# Minibinder design against Catellatospora mannose-6-phosphate isomerase

The target is mannose-6-phosphate isomerase from Catellatospora, possibly a single domain of it.

Target sequence: MVTTAPATADRLLLVSVVAAGEWMVELAETVMIRPGQRHWFDDGTLHVQSPGGALRTVRGVGFHRCV

Starting binder: SLEQHALDVDSLTPEQLRAPIEFYESFFEAARREYEDPEEIRRARRSSRIRLKNIGKVIDVARENVDSEEMEELIDRLEDVYDRIEELYEELSQ

Predicted structure:
């Protein structure tokens, strides 16, 4: 239900918590996103896709309303 | 958006650390709550373990990039949160 628009990282990012709409979501693990990778949050899951198409997913495990 | 709460590893700023620190700190302003149900205890213990791993990684990255007194203070705050969650984890494991 909660989603973010896909974006392509232009720098090295470390992500442990995702802001998606009115929610702050804790990830099951901390994720490194590298320049050139696409990322989006959908269906309770962070998706990270490399330019070649390889996909990594990390589930949300804690959902906290921030509104 | 997603990137609001992401840490820019090569160019870390105090502003980037404040959001996750405040998020994690908010759990300890919750009321004193006794866990009554074994399933609640198991879930709370699992959540605490995940948080320790996640916060630990953030601390490690932040420590490698510290370049100011303000960053040092924020990292110290995050280490305090880590310690408090560790205490909770130990309590839930008894």
């Amino acid at each position: 239900m909660v989603t973010t628009a896909p974006a392509t990282a232009d720098r090295l990012l470390l992500v442990s918590v995702v802001a998606a709409g009115e929610w702050m979501v804790e990830l099951a693990e901390t994720v490194m996103i590298r320049p050139g990778q696409r990322h989006w949050f959908d269906d309770g899951t962070l998706h990270v896709q490399s330019p070649g198409g390889a996909l990594r997913t990390v589930r949300g495990v804690g959902f906290h309303r921030c509104v | 958006s997603l990137e609001q709460h992401a840490l820019d590893v090569d160019s870390l700023t105090p502003e980037q650390l404040r959001a996750p620190i405040e998020f994690y700190e908010s759990f300890f302003e919750a009321a004193r709550r006794e866990y009554e149900d074994p399933e609640e205890i198991r879930r709370a213990r699992r959540s605490s373990r995940i948080r320790l791993k996640n916060i630990g990684k953030v601390i490690d990255v932040a420590r490698e990039n510290v370049d100011s007194e303000e960053m040092e203070e924020l990292i110290d705050r995050l280490e305090d949160v880590y310690d408090r969650i560790e205490e909770l984890y130990e309590e839930l494991s008894q």

All structures and outcomes here are computed predictions, with no binding measurements behind them.

## V to L at position 58

In the binder's second helix, V58 only grazes target L14 and S16. Following this swap, the target is predicted to be bound worse than by the parent sequence (the best design so far), which stays. Leucine grazes the same residues, so its extra bulk apparently buys no useful packing.

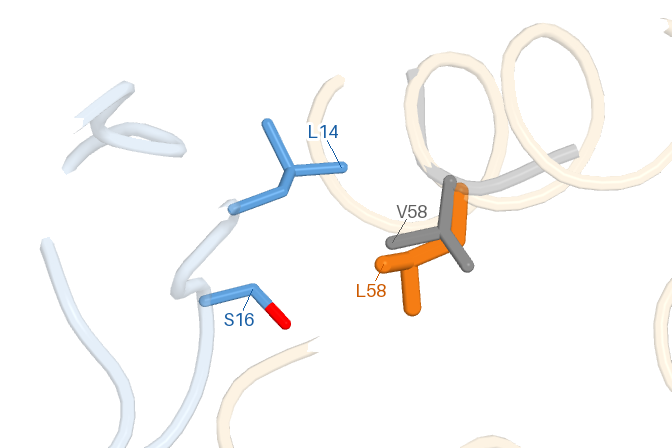
V to L at position 58 beside target L14 and S16, with the old side chain gray, the new one orange and target residues blue. Only one of the repeated predictions is pictured each time, with dashes for its possible hydrogen bonds; only those that persist from model to model count as bonds in the text.

## N to H at position 54

Binder N54, also in the second helix, hydrogen-bonds to target T30 and the backbone of L27 and T30, and rests against E29. This candidate's predicted affinity comes out far behind the parent's. No reliable pose emerges, perhaps because a ring cannot reproduce the small amide's bonding geometry.

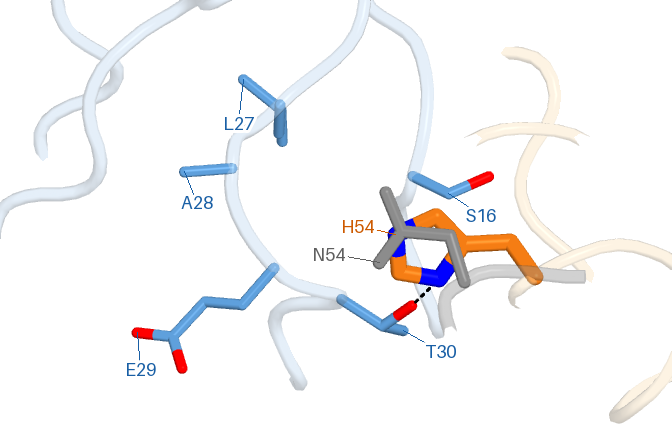
N to H at position 54, with target S16 and L27 through T30.

## L to M at position 7

L7, in the binder's N-terminal loop, packs against target L14, and their backbones hydrogen-bond. The predicted affinity class is compromised. Methionine keeps both interactions, but binder E3 leaves target L13. Leucine's compact, branched shape may seat the loop better.

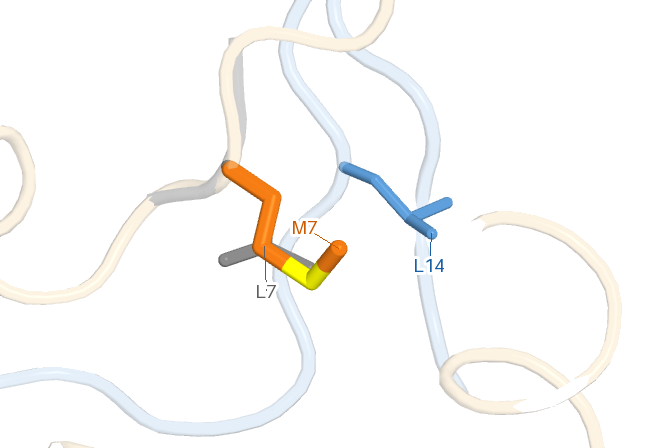
L to M at position 7, with target L14.

## R to L at position 51

From the second helix, binder R51 lies against target E26 and forms a salt bridge with it. Leucine renders the binder far less potent at binding in the prediction. The complex has no dependable pose, plausibly because a hydrocarbon side chain leaves the acid without its charged partner.

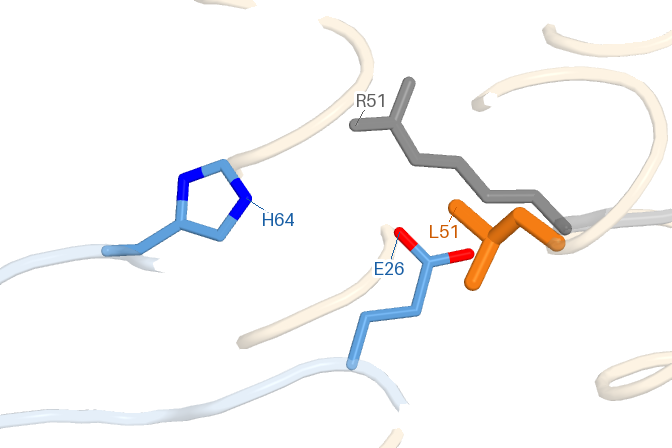
R to L at position 51, with target E26 and H64.

## L to Y at position 7

This candidate replaces the loop leucine that packs and backbone-bonds with target L14. Following the swap, the target is expected to be bound worse than by the parent. Tyrosine preserves those interactions, yet binder E3 again loses target L13, suggesting a subtle shift of the loop.

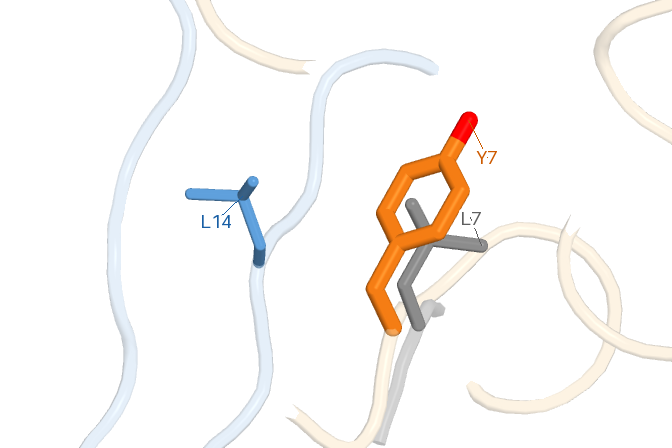
L to Y at position 7, with target L14.

## F to M at position 23

F23, in the binder's first helix, contacts target V17, M24, E26 and H64. The candidate's computed affinity comes out ahead, and it becomes the parent sequence. Methionine touches only V17 and M24. A flexible chain may fit this hydrophobic pair better without pressing a ring against the polar neighbors.

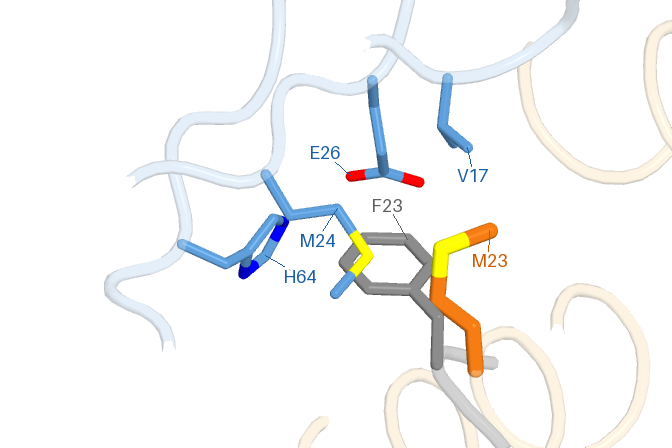
F to M at position 23, with target V17, M24, E26 and H64.

## L to F at position 7

The new parent retains L7 and its packing and backbone bond with target L14. With phenylalanine, the predicted affinity class is severely compromised. Those interactions survive, binder R51 gains packing on target E26, and binder E3 approaches the like-charged target D10. That repulsion might contribute, but the contacts do not explain so large a drop.

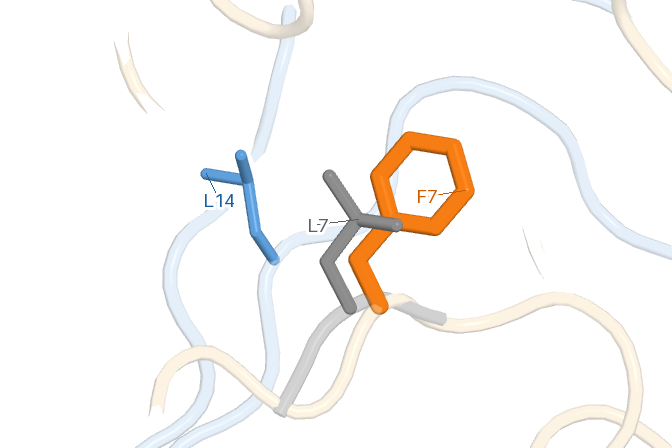
L to F at position 7, with target L14.

## N to T at position 54

Binder N54 hydrogen-bonds to target L27 and T30. Threonine is predicted to render the binder far less potent at binding, and its placement becomes uncertain. Polarity alone seems insufficient, since a shorter side chain probably cannot span the same partners.

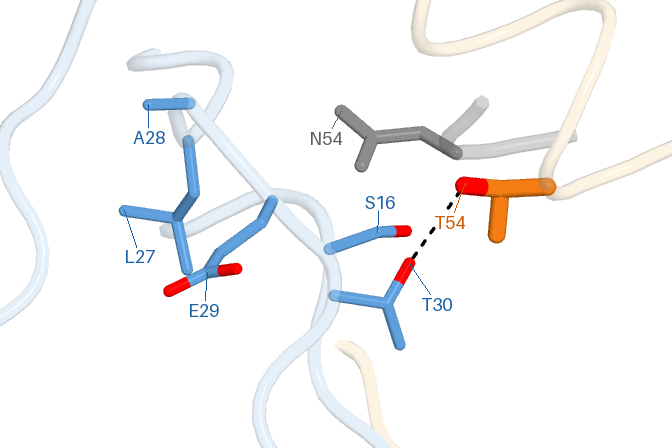
N to T at position 54, with target S16 and L27 through T30.

## K to L at position 57

Binder K57, in the second helix, lies against target L14 and T30. Following the swap, the target is predicted to be bound far worse. Leucine keeps both contacts, but the binder's loop loosens, with E3 leaving target L13 and V9 leaving L14. Binder Y24 moves its hydrogen bond from target S16 to E26, and binder M23 reaches E26 and H64. Lysine's long, unbranched chain may allow a better overall seating.

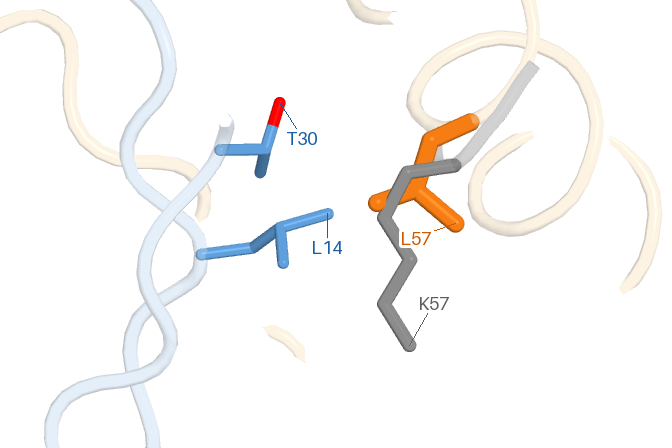
K to L at position 57, with target L14 and T30.

## N to Y at position 54

The amide of binder N54 bonds to the target's L27 to T30 turn. The tyrosine candidate's modelled affinity comes out far behind the parent's, with no trustworthy pose. Tyrosine can hydrogen-bond, but its hydroxyl sits beyond a bulky ring, probably out of register with these partners.

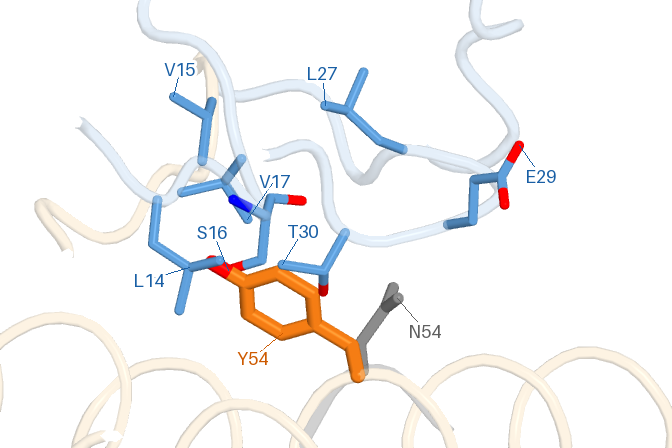
N to Y at position 54, laid onto the parent's pose, with target L14 through V17, L27, E29 and T30.

## I to Y at position 50

I50, in the binder's second helix, packs against target A28 and V61. The predicted affinity class is improved, and this candidate becomes the parent sequence, carrying M23 and Y50. Tyrosine touches the same residues, and its broad ring may cover them more fully.

Contacts also shift elsewhere. Binder V9 trades target L14 for M32, binder D10 gains target L12, and binder Y24 loses its bond to S16. Binder E3 nears target D10, so that repulsion appears tolerable.

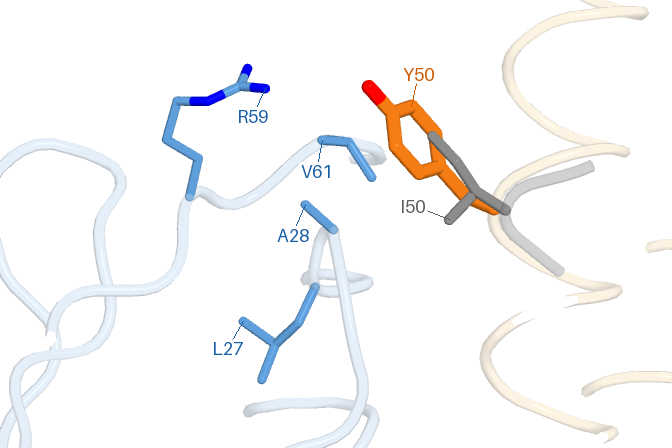
I to Y at position 50, with target L27, A28, R59 and V61.

## N to G at position 54

In this parent, N54 packs against target S16 and E29 while bonding to L27 and T30. Glycine renders the binder far less potent at binding in the model, leaving no credible pose. Crowding cannot be the cause here, which points to the lost amide, although glycine may also weaken the helix.

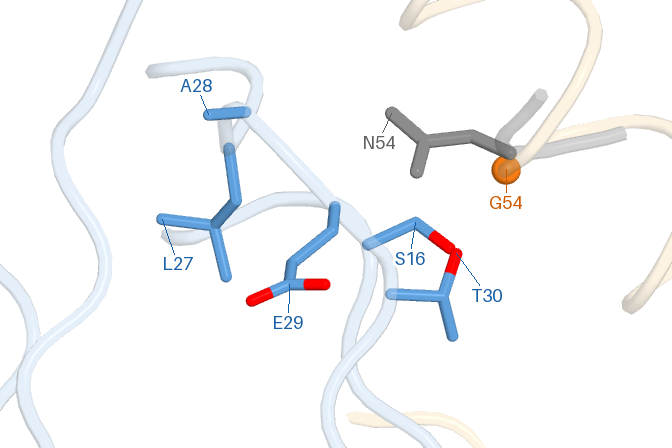
N to G at position 54, with target S16 and L27 through T30.

## F to I at position 27

Binder F27, in the first helix, rests against target E26 and H64. Following the swap, the target is expected to be bound far worse. Isoleucine keeps only H64. Although binder M23 picks up E26, binder R51 loses its packing there, binder Y50 leaves target A28, and binder D10 leaves L12. The flat ring may support the neighboring contacts.

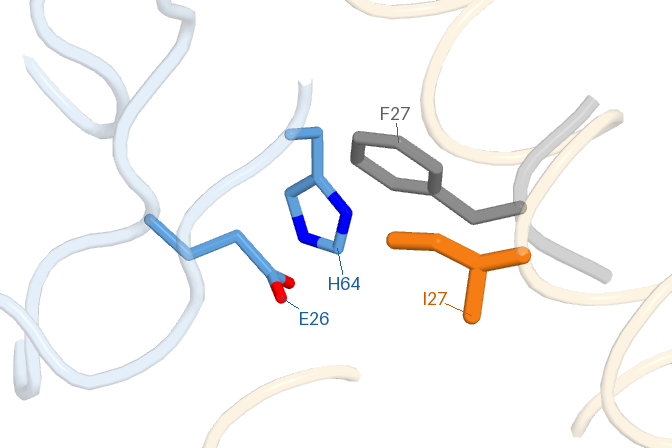
F to I at position 27, with target E26 and H64.

## N to F at position 54

Binder N54 sits against target S16 and E29, hydrogen-bonding to L27 and T30. With phenylalanine, predicted affinity comes out far behind the parent's, and the pose is unresolved. A nonpolar ring offers none of those hydrogen bonds, reinforcing the inference that this site needs asparagine's size and chemistry together.

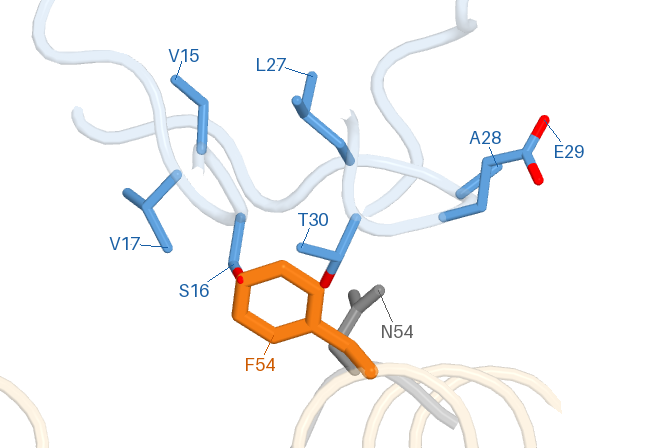
N to F at position 54, laid onto the parent's pose, with target V15 through V17 and L27 through T30.

## L to I at position 2

Near the binder's N terminus, L2 nestles among target V15, I33, H39 and L46. The predicted affinity class for isoleucine is severely compromised. It exchanges I33 for V18 and W40. Binder E3 gains packing and a hydrogen bond with target H39, and binder Y24 bonds to S16, while binder D10 loses L12. Branching nearer the backbone may reposition the loop, and the added contacts do not compensate.

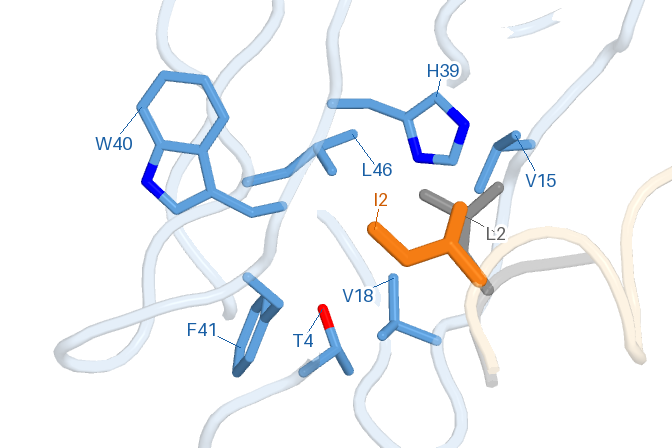
L to I at position 2, with target V15, V18, H39, W40 and L46.

## E to R at position 3

In the binder's loop, E3 forms a salt bridge with target R11 and packs on L13, close to the acidic target D10. Arginine is predicted to render the binder far less potent at binding. It makes no lasting target contact, and binder V9 and D10 lose target M32 and L12, respectively. Attraction to R11 probably matters more than relieving the acid repulsion.

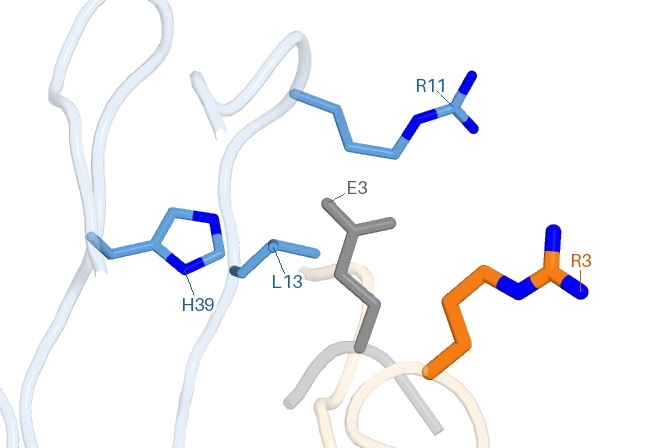
E to R at position 3, with target R11, L13 and H39.

## Y to R at position 50

Binder Y50 covers target A28 and V61. Following the swap, the target is predicted to be bound far worse. Arginine keeps both contacts and adds a salt bridge to target E26. Binder V9 gains target L13 and N54 packs on T30, but binder L2 and D10 lose target V15 and L12. This nonpolar patch seems to prefer an uncharged side chain, and E26 already has binder R51 as a partner.

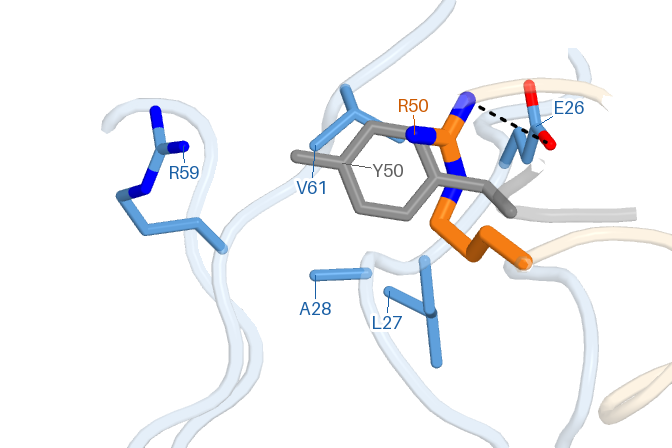
Y to R at position 50, with target E26, L27, A28, R59 and V61.

## V to L at position 61

The binder's V61, in the second helix, packs against target L14. The leucine candidate's computed affinity comes out far behind the parent's. The L14 contact persists and binder V9 gains target L13, but binder D10 loses L12 and Y50 loses A28. The larger side chain may nudge the helix out of place.

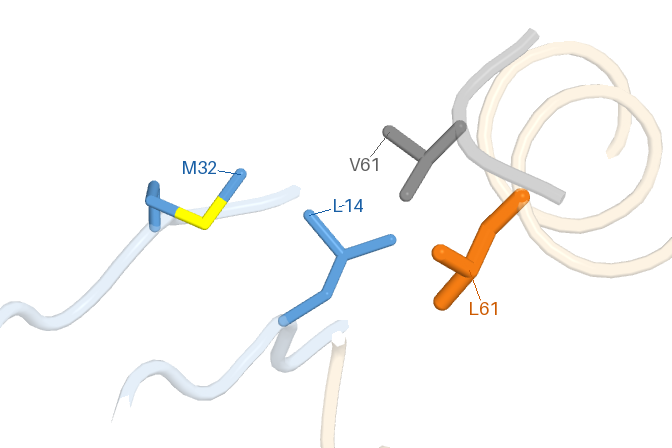
V to L at position 61, with target L14 and M32.

## The resulting design

The best design combines F to M at position 23 with I to Y at position 50. It is predicted to bind far better than the starting binder, with a confidently modelled interface.

Final sequence: SLEQHALDVDSLTPEQLRAPIEMYESFFEAARREYEDPEEIRRARRSSRYRLKNIGKVIDVARENVDSEEMEELIDRLEDVYDRIEELYEELSQ

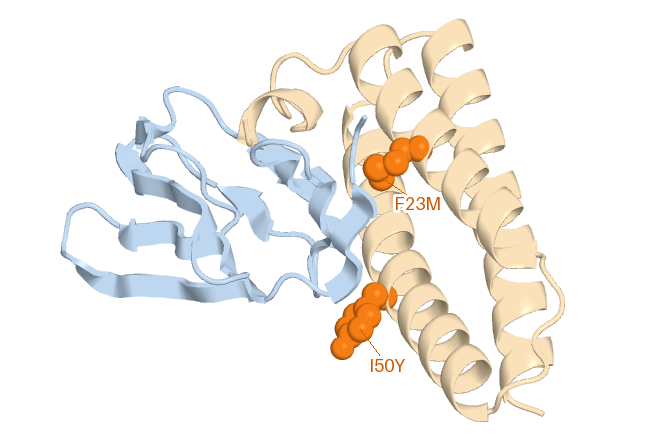
The final complex, with the target pale blue, the binder pale orange and the side chains that differ from the start as orange spheres.

## What this target wants

The predictions favor a polar anchor in the binder's second helix, with N54 hydrogen-bonding to target L27 and T30 and R51 pairing with target E26. Around it, they favor flexible M23 against target V17 and M24, aromatic F27 against E26 and H64, and aromatic Y50 over target A28 and V61.

Along the target's R11 to V15 stretch, they favor leucines at binder positions 2 and 7 and an acid at 3 facing R11. Binder L7 and V9 supply backbone bonds to target L14 and L12, and binder D8 also pairs with R11. Near target L14, the binder fares best with lysine at 57 and small valines at 58 and 61.

The predictions argue against replacing N54 or R51, enlarging those valines, or putting arginine at 3 or 50. Extra contacts alone are a poor guide, as neither a new salt bridge nor added packing guarantees better predicted binding.